# Design review: a helical minibinder for a DUF1364 protein

The target is a DUF1364 domain-containing protein from Rhodobacterales.

Target sequence: MTIFIQNPALLPKVRSRALLDAAKDMPCTLRIASFLPGGKCSPQPTVVPCHIKSVGKGMGSKSSDLHVAAGCQACHDILDWRDKHGAEYIADRYAAALAWQVVNAIYETQHRWVEAGLIEVPGAEILK

Starting binder: NDDDDEKEAERLDEKLSKVMRLWLKIMEIYEKIMERLEKAGDSEAIKKVTEAYRKIMQRLMRIMNRIANRIMEIMARAQ

Folding the sequences together gives this model.
Amino acid sequence: MTIFIQNPALLPKVRSRALLDAAKDMPCTLRIASFLPGGKCSPQPTVVPCHIKSVGKGMGSKSSDLHVAAGCQACHDILDWRDKHGAEYIADRYAAALAWQVVNAIYETQHRWVEAGLIEVPGAEILK
Amino acid sequence: NDDDDEKEAERLDEKLSKVMRLWLKIMEIYEKIMERLEKAGDSEAIKKVTEAYRKIMQRLMRIMNRIANRIMEIMARAQ
């Protein structure tokens, strides 16, 4: 059994302009540009909501807005393979670190939405 | 030098991969234990096992974060 029980393409999708807009005010949560030699994130004003690709993306739909990571221009270009050389460099050498940073970025982005009151979970507490 | 730094970063990625495999294995173990405890209705054991699981998973995630951050630090010096 895997911890990810269902195919992401089968999950109900969330669409929220408020969540996407709030992601633009966050720091880059991906930080994967730092895996390139001398690489670093682009300045904060370039941060956008980056939809994380899922299995079955060939159907032309974006993943749920819940599976967005706030990412700077450099990290977004790597994630989406627009910076093909950077993406290949990282995938060939640091695939585990890349995968982990994507997972962590989703966690951080969702946590920041909860802190901002954009996601409410009835009966939940924010634990520190 | 750059070659030594990149080799060290690659070794750290291999370590990160091993920690991620352990992280996934512990998730599997937790799910199997929880299936048995839920059928038994042992709510106190469920609480205790869940708390232990959270602590172990938090520690593993911190380790993975430290490894990834170390790779970033090494690569900041490269080239």

Every structure and outcome here is a computational prediction, not a laboratory measurement.

Trial 1. The starting binder is the first reference. Its M61, in helix 2, rests against the target's W100 and Y107. The binder is altered by M61L, and its predicted grip loosens. Leucine keeps W100 but loses Y107, which suggests that methionine's longer, unbranched chain is needed to reach both rings.

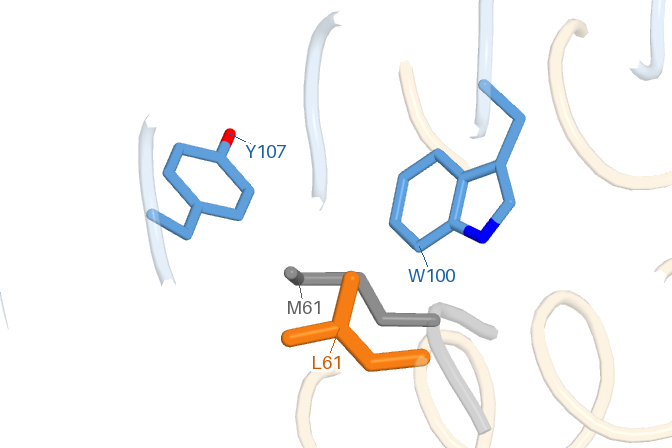
M61L beside the target's W100 and Y107, with the old side chain in gray, the new one in orange and target residues in blue. Here and below, any dashes link polar atoms that lie close in one sampled model; some don't hold up in repeat predictions, and the text doesn't count them.

Trial 2. The binder's A9, in helix 1, sits against the target's Y94. Consider A9V, which is predicted to make binding much worse. The variant cannot be placed on the target with confidence. The likely reason is that alanine's methyl group already fills the space beside the ring.

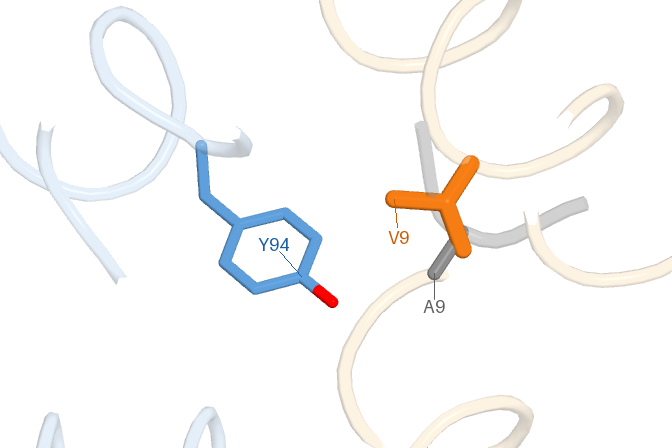
A9V and the target's Y94.

Trial 3. When A9R is introduced into the reference, at the same contact with the target's Y94, predicted binding is greatly weakened. Again no reliable arrangement emerges. Arginine is flexible where valine is branched, so the shared problem is probably size.

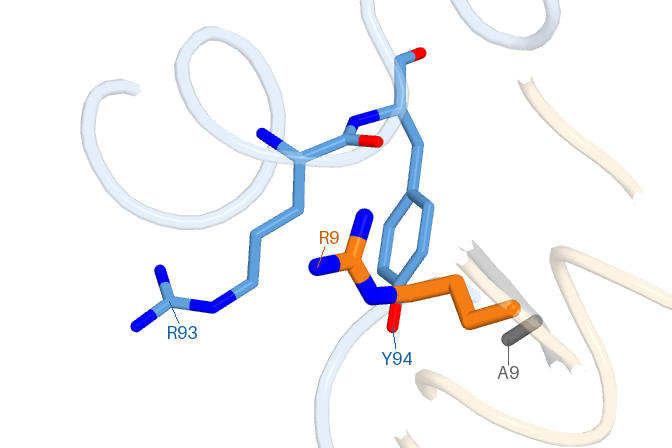
A9R laid onto the earlier design's pose, near the target's R93 and Y94.

Trial 4. Next is M27Q, in helix 1, where the binder's methionine has no lasting contact with the target. The predicted verdict is a gain. Glutamine makes no steady contact either, and the binder's M20 loses touch with the target's A96, so the contacts do not explain the result. M27Q becomes part of the reference.

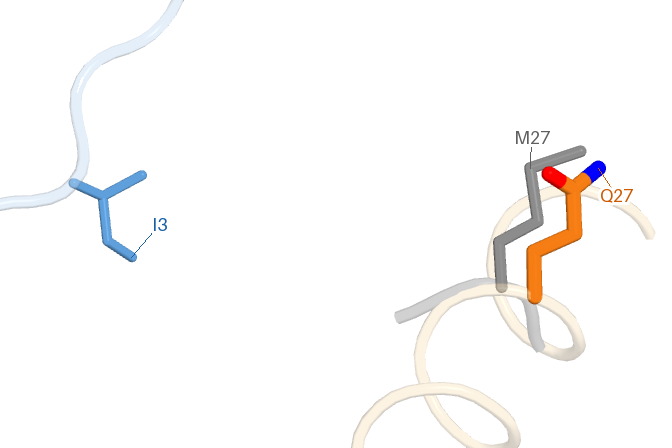
M27Q and the target's I3.

Trial 5. The binder's M72, in helix 2, lies against the target's R31, S34, F35 and Q101. For M72E, binding is expected to fall sharply. Glutamate keeps only S34 and F35, although the binder's M20 regains A96. The nearby R31 might seem to invite an acid, but no salt bridge appears. This site probably needs methionine's nonpolar reach, and a partly buried charge would be costly.

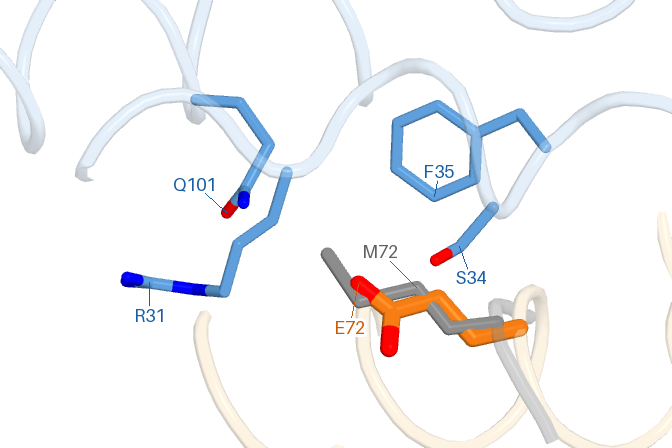
M72E among the target's R31, S34, F35 and Q101.

Trial 6. Near the end of helix 2, the binder's M75 touches the target's F35, L36, P37, Y89 and Y94, and its backbone hydrogen-bonds to that of G38. The binder is altered by M75Y, and its modelled hold becomes far looser. No trustworthy complex is found. A broad, rigid ring may simply not fit among so many neighbours.

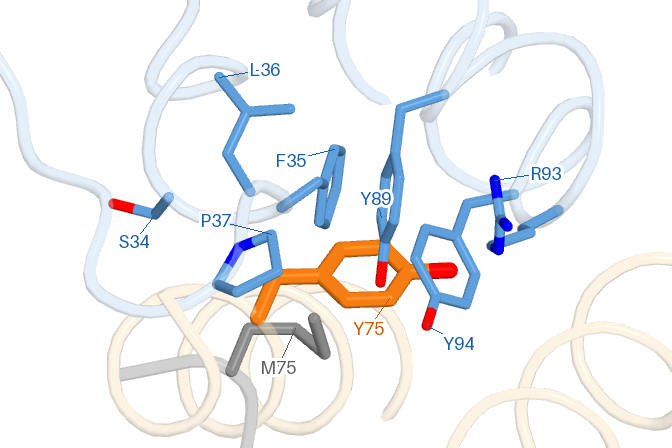
M75Y laid onto the earlier design's pose, with the target's S34, F35, L36, P37, Y89, R93 and Y94.

Trial 7. Consider M72Y, which replaces the methionine spanning the target's R31, S34, F35 and Q101. It is expected to worsen binding greatly, and the binder's position becomes uncertain. Taken with the glutamate result, this points to a space suited to a slim, flexible, nonpolar chain.

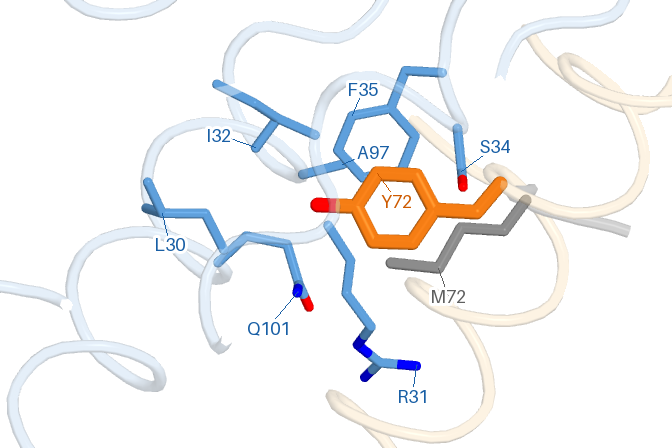
M72Y laid onto the earlier design's pose, with the target's L30, R31, I32, S34, F35, A97 and Q101.

Trial 8. When A9F replaces the binder's alanine against the target's Y94, computed binding is much weaker. There is no convincing placement, and so no sign of useful stacking between the rings. Branched, charged and aromatic replacements all fare alike, most likely because helix 1 passes too close to Y94 to admit them.

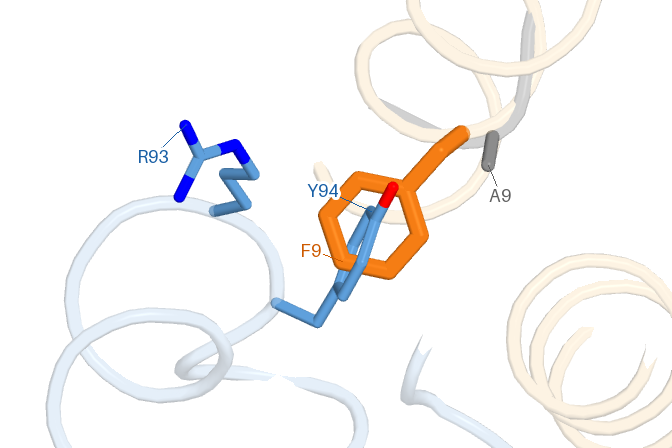
A9F laid onto the earlier design's pose, near the target's R93 and Y94.

Trial 9. The binder's D13, in helix 1, touches the target's Y94 and A96 and hydrogen-bonds to the backbone of A96 and A97. For D13Y, the predicted verdict is a large loss, with no dependable binding arrangement. Those target residues lie at the start of a helix, where exposed backbone NH groups welcome a short acidic side chain. Tyrosine presumably removes this cap and crowds the site as well.

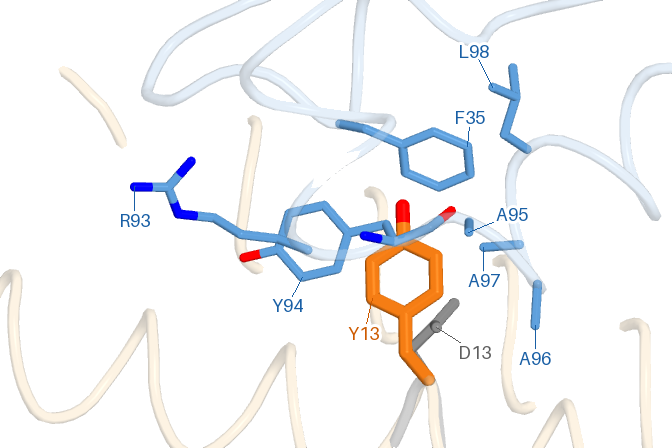
D13Y laid onto the earlier design's pose, with the target's F35 and residues R93 through L98.

Trial 10. The binder's M75 meets the target's F35, L36, P37, Y89 and Y94, with a backbone bond to G38. For M75V, binding is expected to rise. Valine keeps F35, L36, P37 and Y94 but gives up Y89 and the G38 bond. In helix 1, D13 adds a hydrogen bond to the target's A95 backbone and L16 reaches W100, while E6 loses its bond to Y89 and E10 leaves Y94. A compact side chain may let the binder settle more closely, which would also fit the result with tyrosine. M75V is carried forward alongside M27Q.

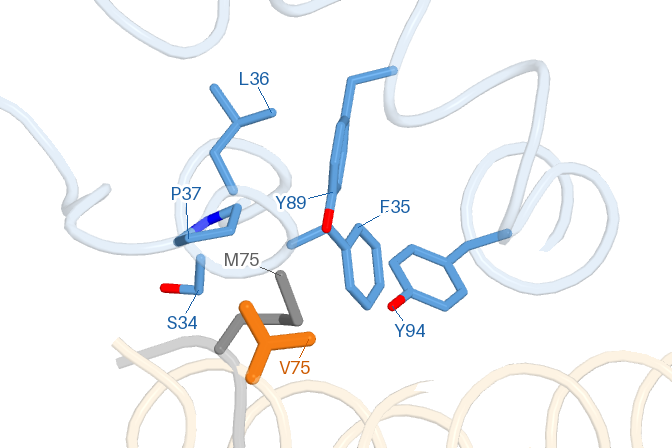
M75V among the target's S34, F35, L36, P37, Y89 and Y94.

Trial 11. The binder's E10, in helix 1, now leans on the target's R93. The binder is altered by E10Q, and its predicted grip stays about as it was. Glutamine only grazes R93 and Y94, so neither the charge nor that contact seems to contribute much. The reference keeps E10.

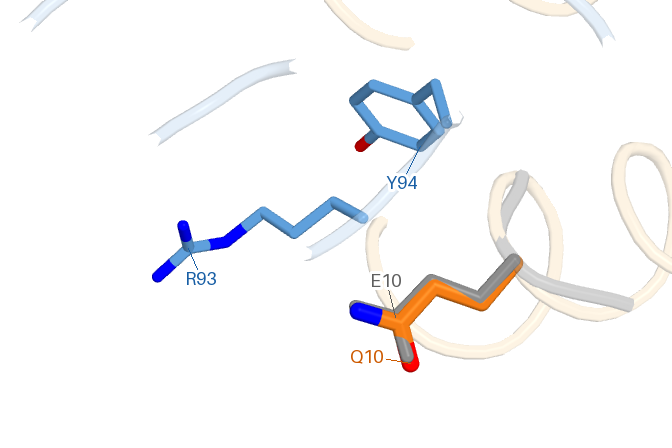
E10Q near the target's R93 and Y94.

Trial 12. The binder's A68, in helix 2, just brushes the target's F35, W100 and Q101. Consider A68L, which is predicted to leave binding much the same. Leucine settles against A97, W100 and Q101, and the binder's N65 gains a hydrogen bond to the target's N104. However, the binder's L16, I71 and M72 lose the target's W100, F35 and R31, respectively. Filling the gap appears to trade old contacts for new ones, and the change is not kept.

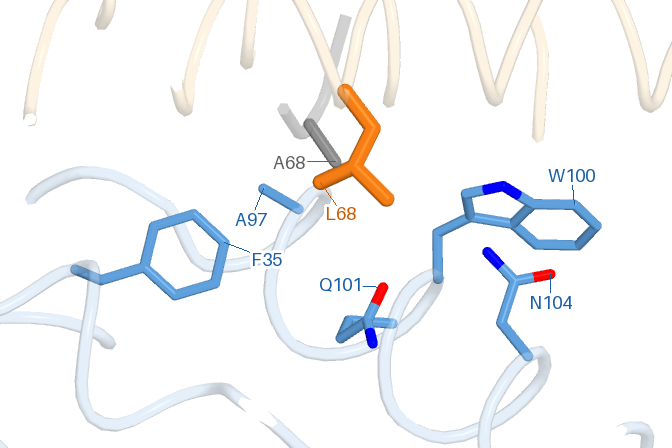
A68L among the target's F35, A97, W100, Q101 and N104.

Trial 13. When E10W replaces the binder's glutamate beside the target's R93, predicted binding is weakened. Tryptophan still lies against R93, so the contacts offer no clear cause. Since glutamine is tolerated, a bulky, nonpolar ring is a likelier problem than the missing charge.

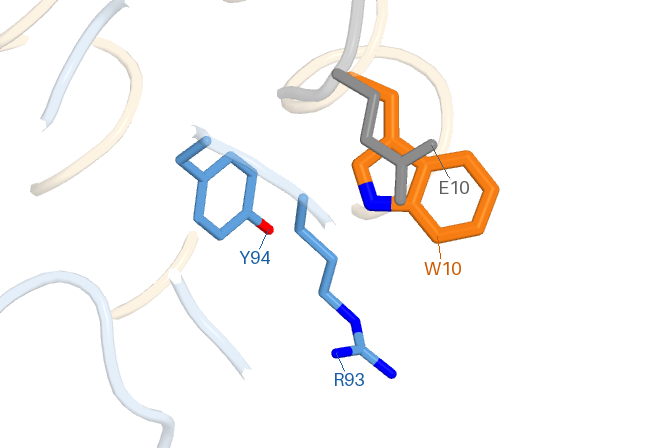
E10W near the target's R93 and Y94.

Trial 14. The binder's L16, in helix 1, covers the target's A96, A97 and W100. For L16P, the computed verdict is a heavy loss, and the binder finds no well-defined position. Proline lacks the backbone NH that a helix needs, so it probably distorts helix 1 besides removing leucine's nonpolar surface. The two effects cannot be separated here.

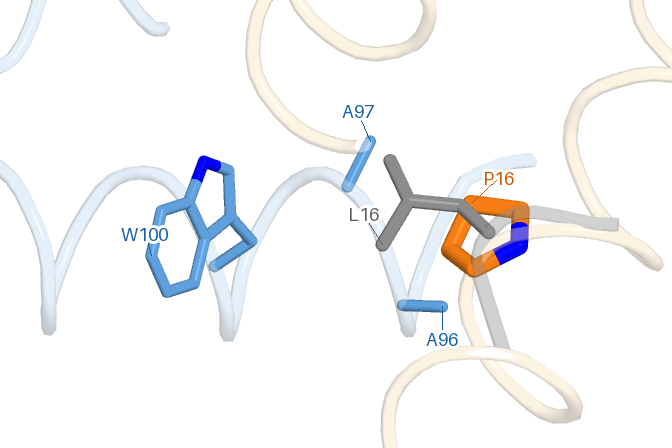
L16P laid onto the earlier design's pose, with the target's A96, A97 and W100.

Trial 15. The binder's E31, in helix 1, makes no consistent contact with the target. For E31L, binding is expected to improve. Leucine makes none either, leaving the gain unexplained by contacts; an effect on the binder's own fold is possible but unproven. E31L joins the reference.

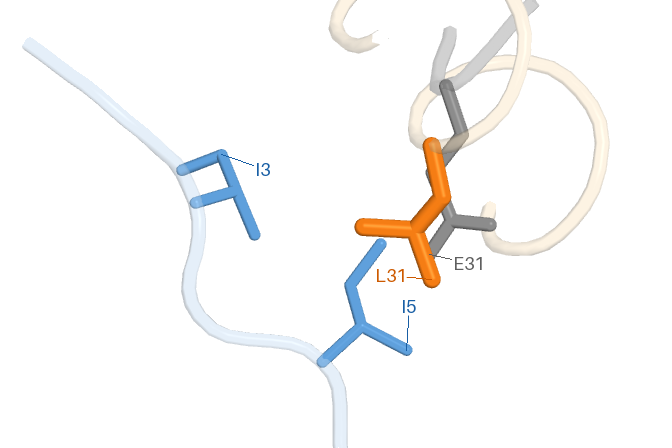
E31L and the target's I3 and I5.

Trial 16. The binder's I71, in helix 2, touches the target's F35 and Y94. The binder is altered by I71F, and its predicted grip loosens greatly. Phenylalanine keeps both partners and adds A97. Elsewhere, the binder's M20 gains the target's A96, N65 hydrogen-bonds to N104, and Q79 bonds to the S34 backbone. Meanwhile, the binder's E10, W23 and M72 lose the target's R93, Y107 and S34, respectively. The larger ring seems to shift the whole interface into a poorer fit despite the added contacts. The reference keeps I71.

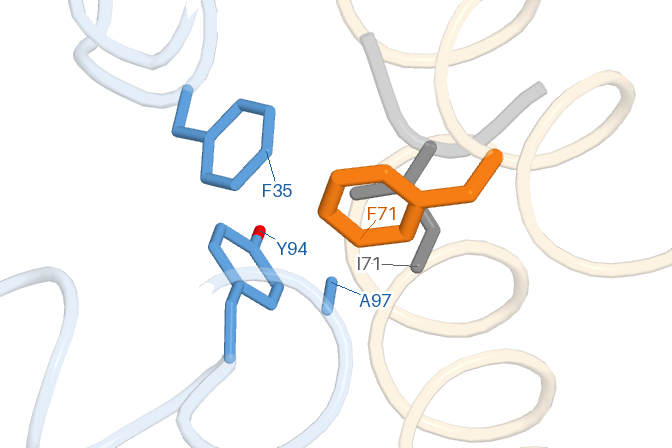
I71F among the target's F35, Y94 and A97.

The best design carries M27Q/E31L/M75V. It is predicted to bind far better than the starting binder, with a confidently modelled interface.

Final binder: NDDDDEKEAERLDEKLSKVMRLWLKIQEIYLKIMERLEKAGDSEAIKKVTEAYRKIMQRLMRIMNRIANRIMEIVARAQ

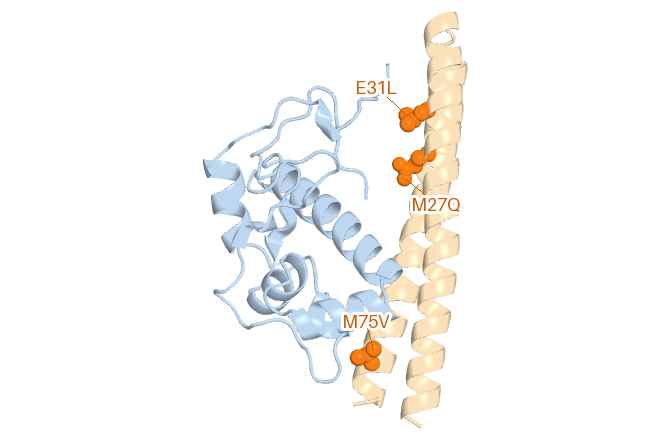
The whole final complex, with the target in pale blue, the binder in pale orange and the side chains that differ from the start as orange spheres.

The predictions favor a close, largely nonpolar fit around the target's F35, Y94 and W100, anchored by hydrogen bonds. On the binder's helix 1, they favor tiny A9 against Y94, acidic D13 capping the backbone of A95 through A97, and L16 over A96, A97 and W100. On helix 2, they favor long, flexible methionines at 61 and 72, isoleucine at 71, and compact valine at 75 against the F35 to P37 stretch and Y94.

The binder's M20, W23, M64 and N65 also surround the target's W100, and its E6 forms a salt bridge with R93, but these positions are untested. Binder position 10 accepts glutamate or glutamine, and 68 accepts alanine or leucine. Q27 and L31 are favored without any steady target contact.

The predictions argue against enlarging A9, putting aromatic rings at 10, 13, 71, 72 or 75, shortening M61 to leucine, placing an acid at 72, or introducing proline at 16. On this surface, extra bulk and extra contacts are poor guides to a better predicted fit.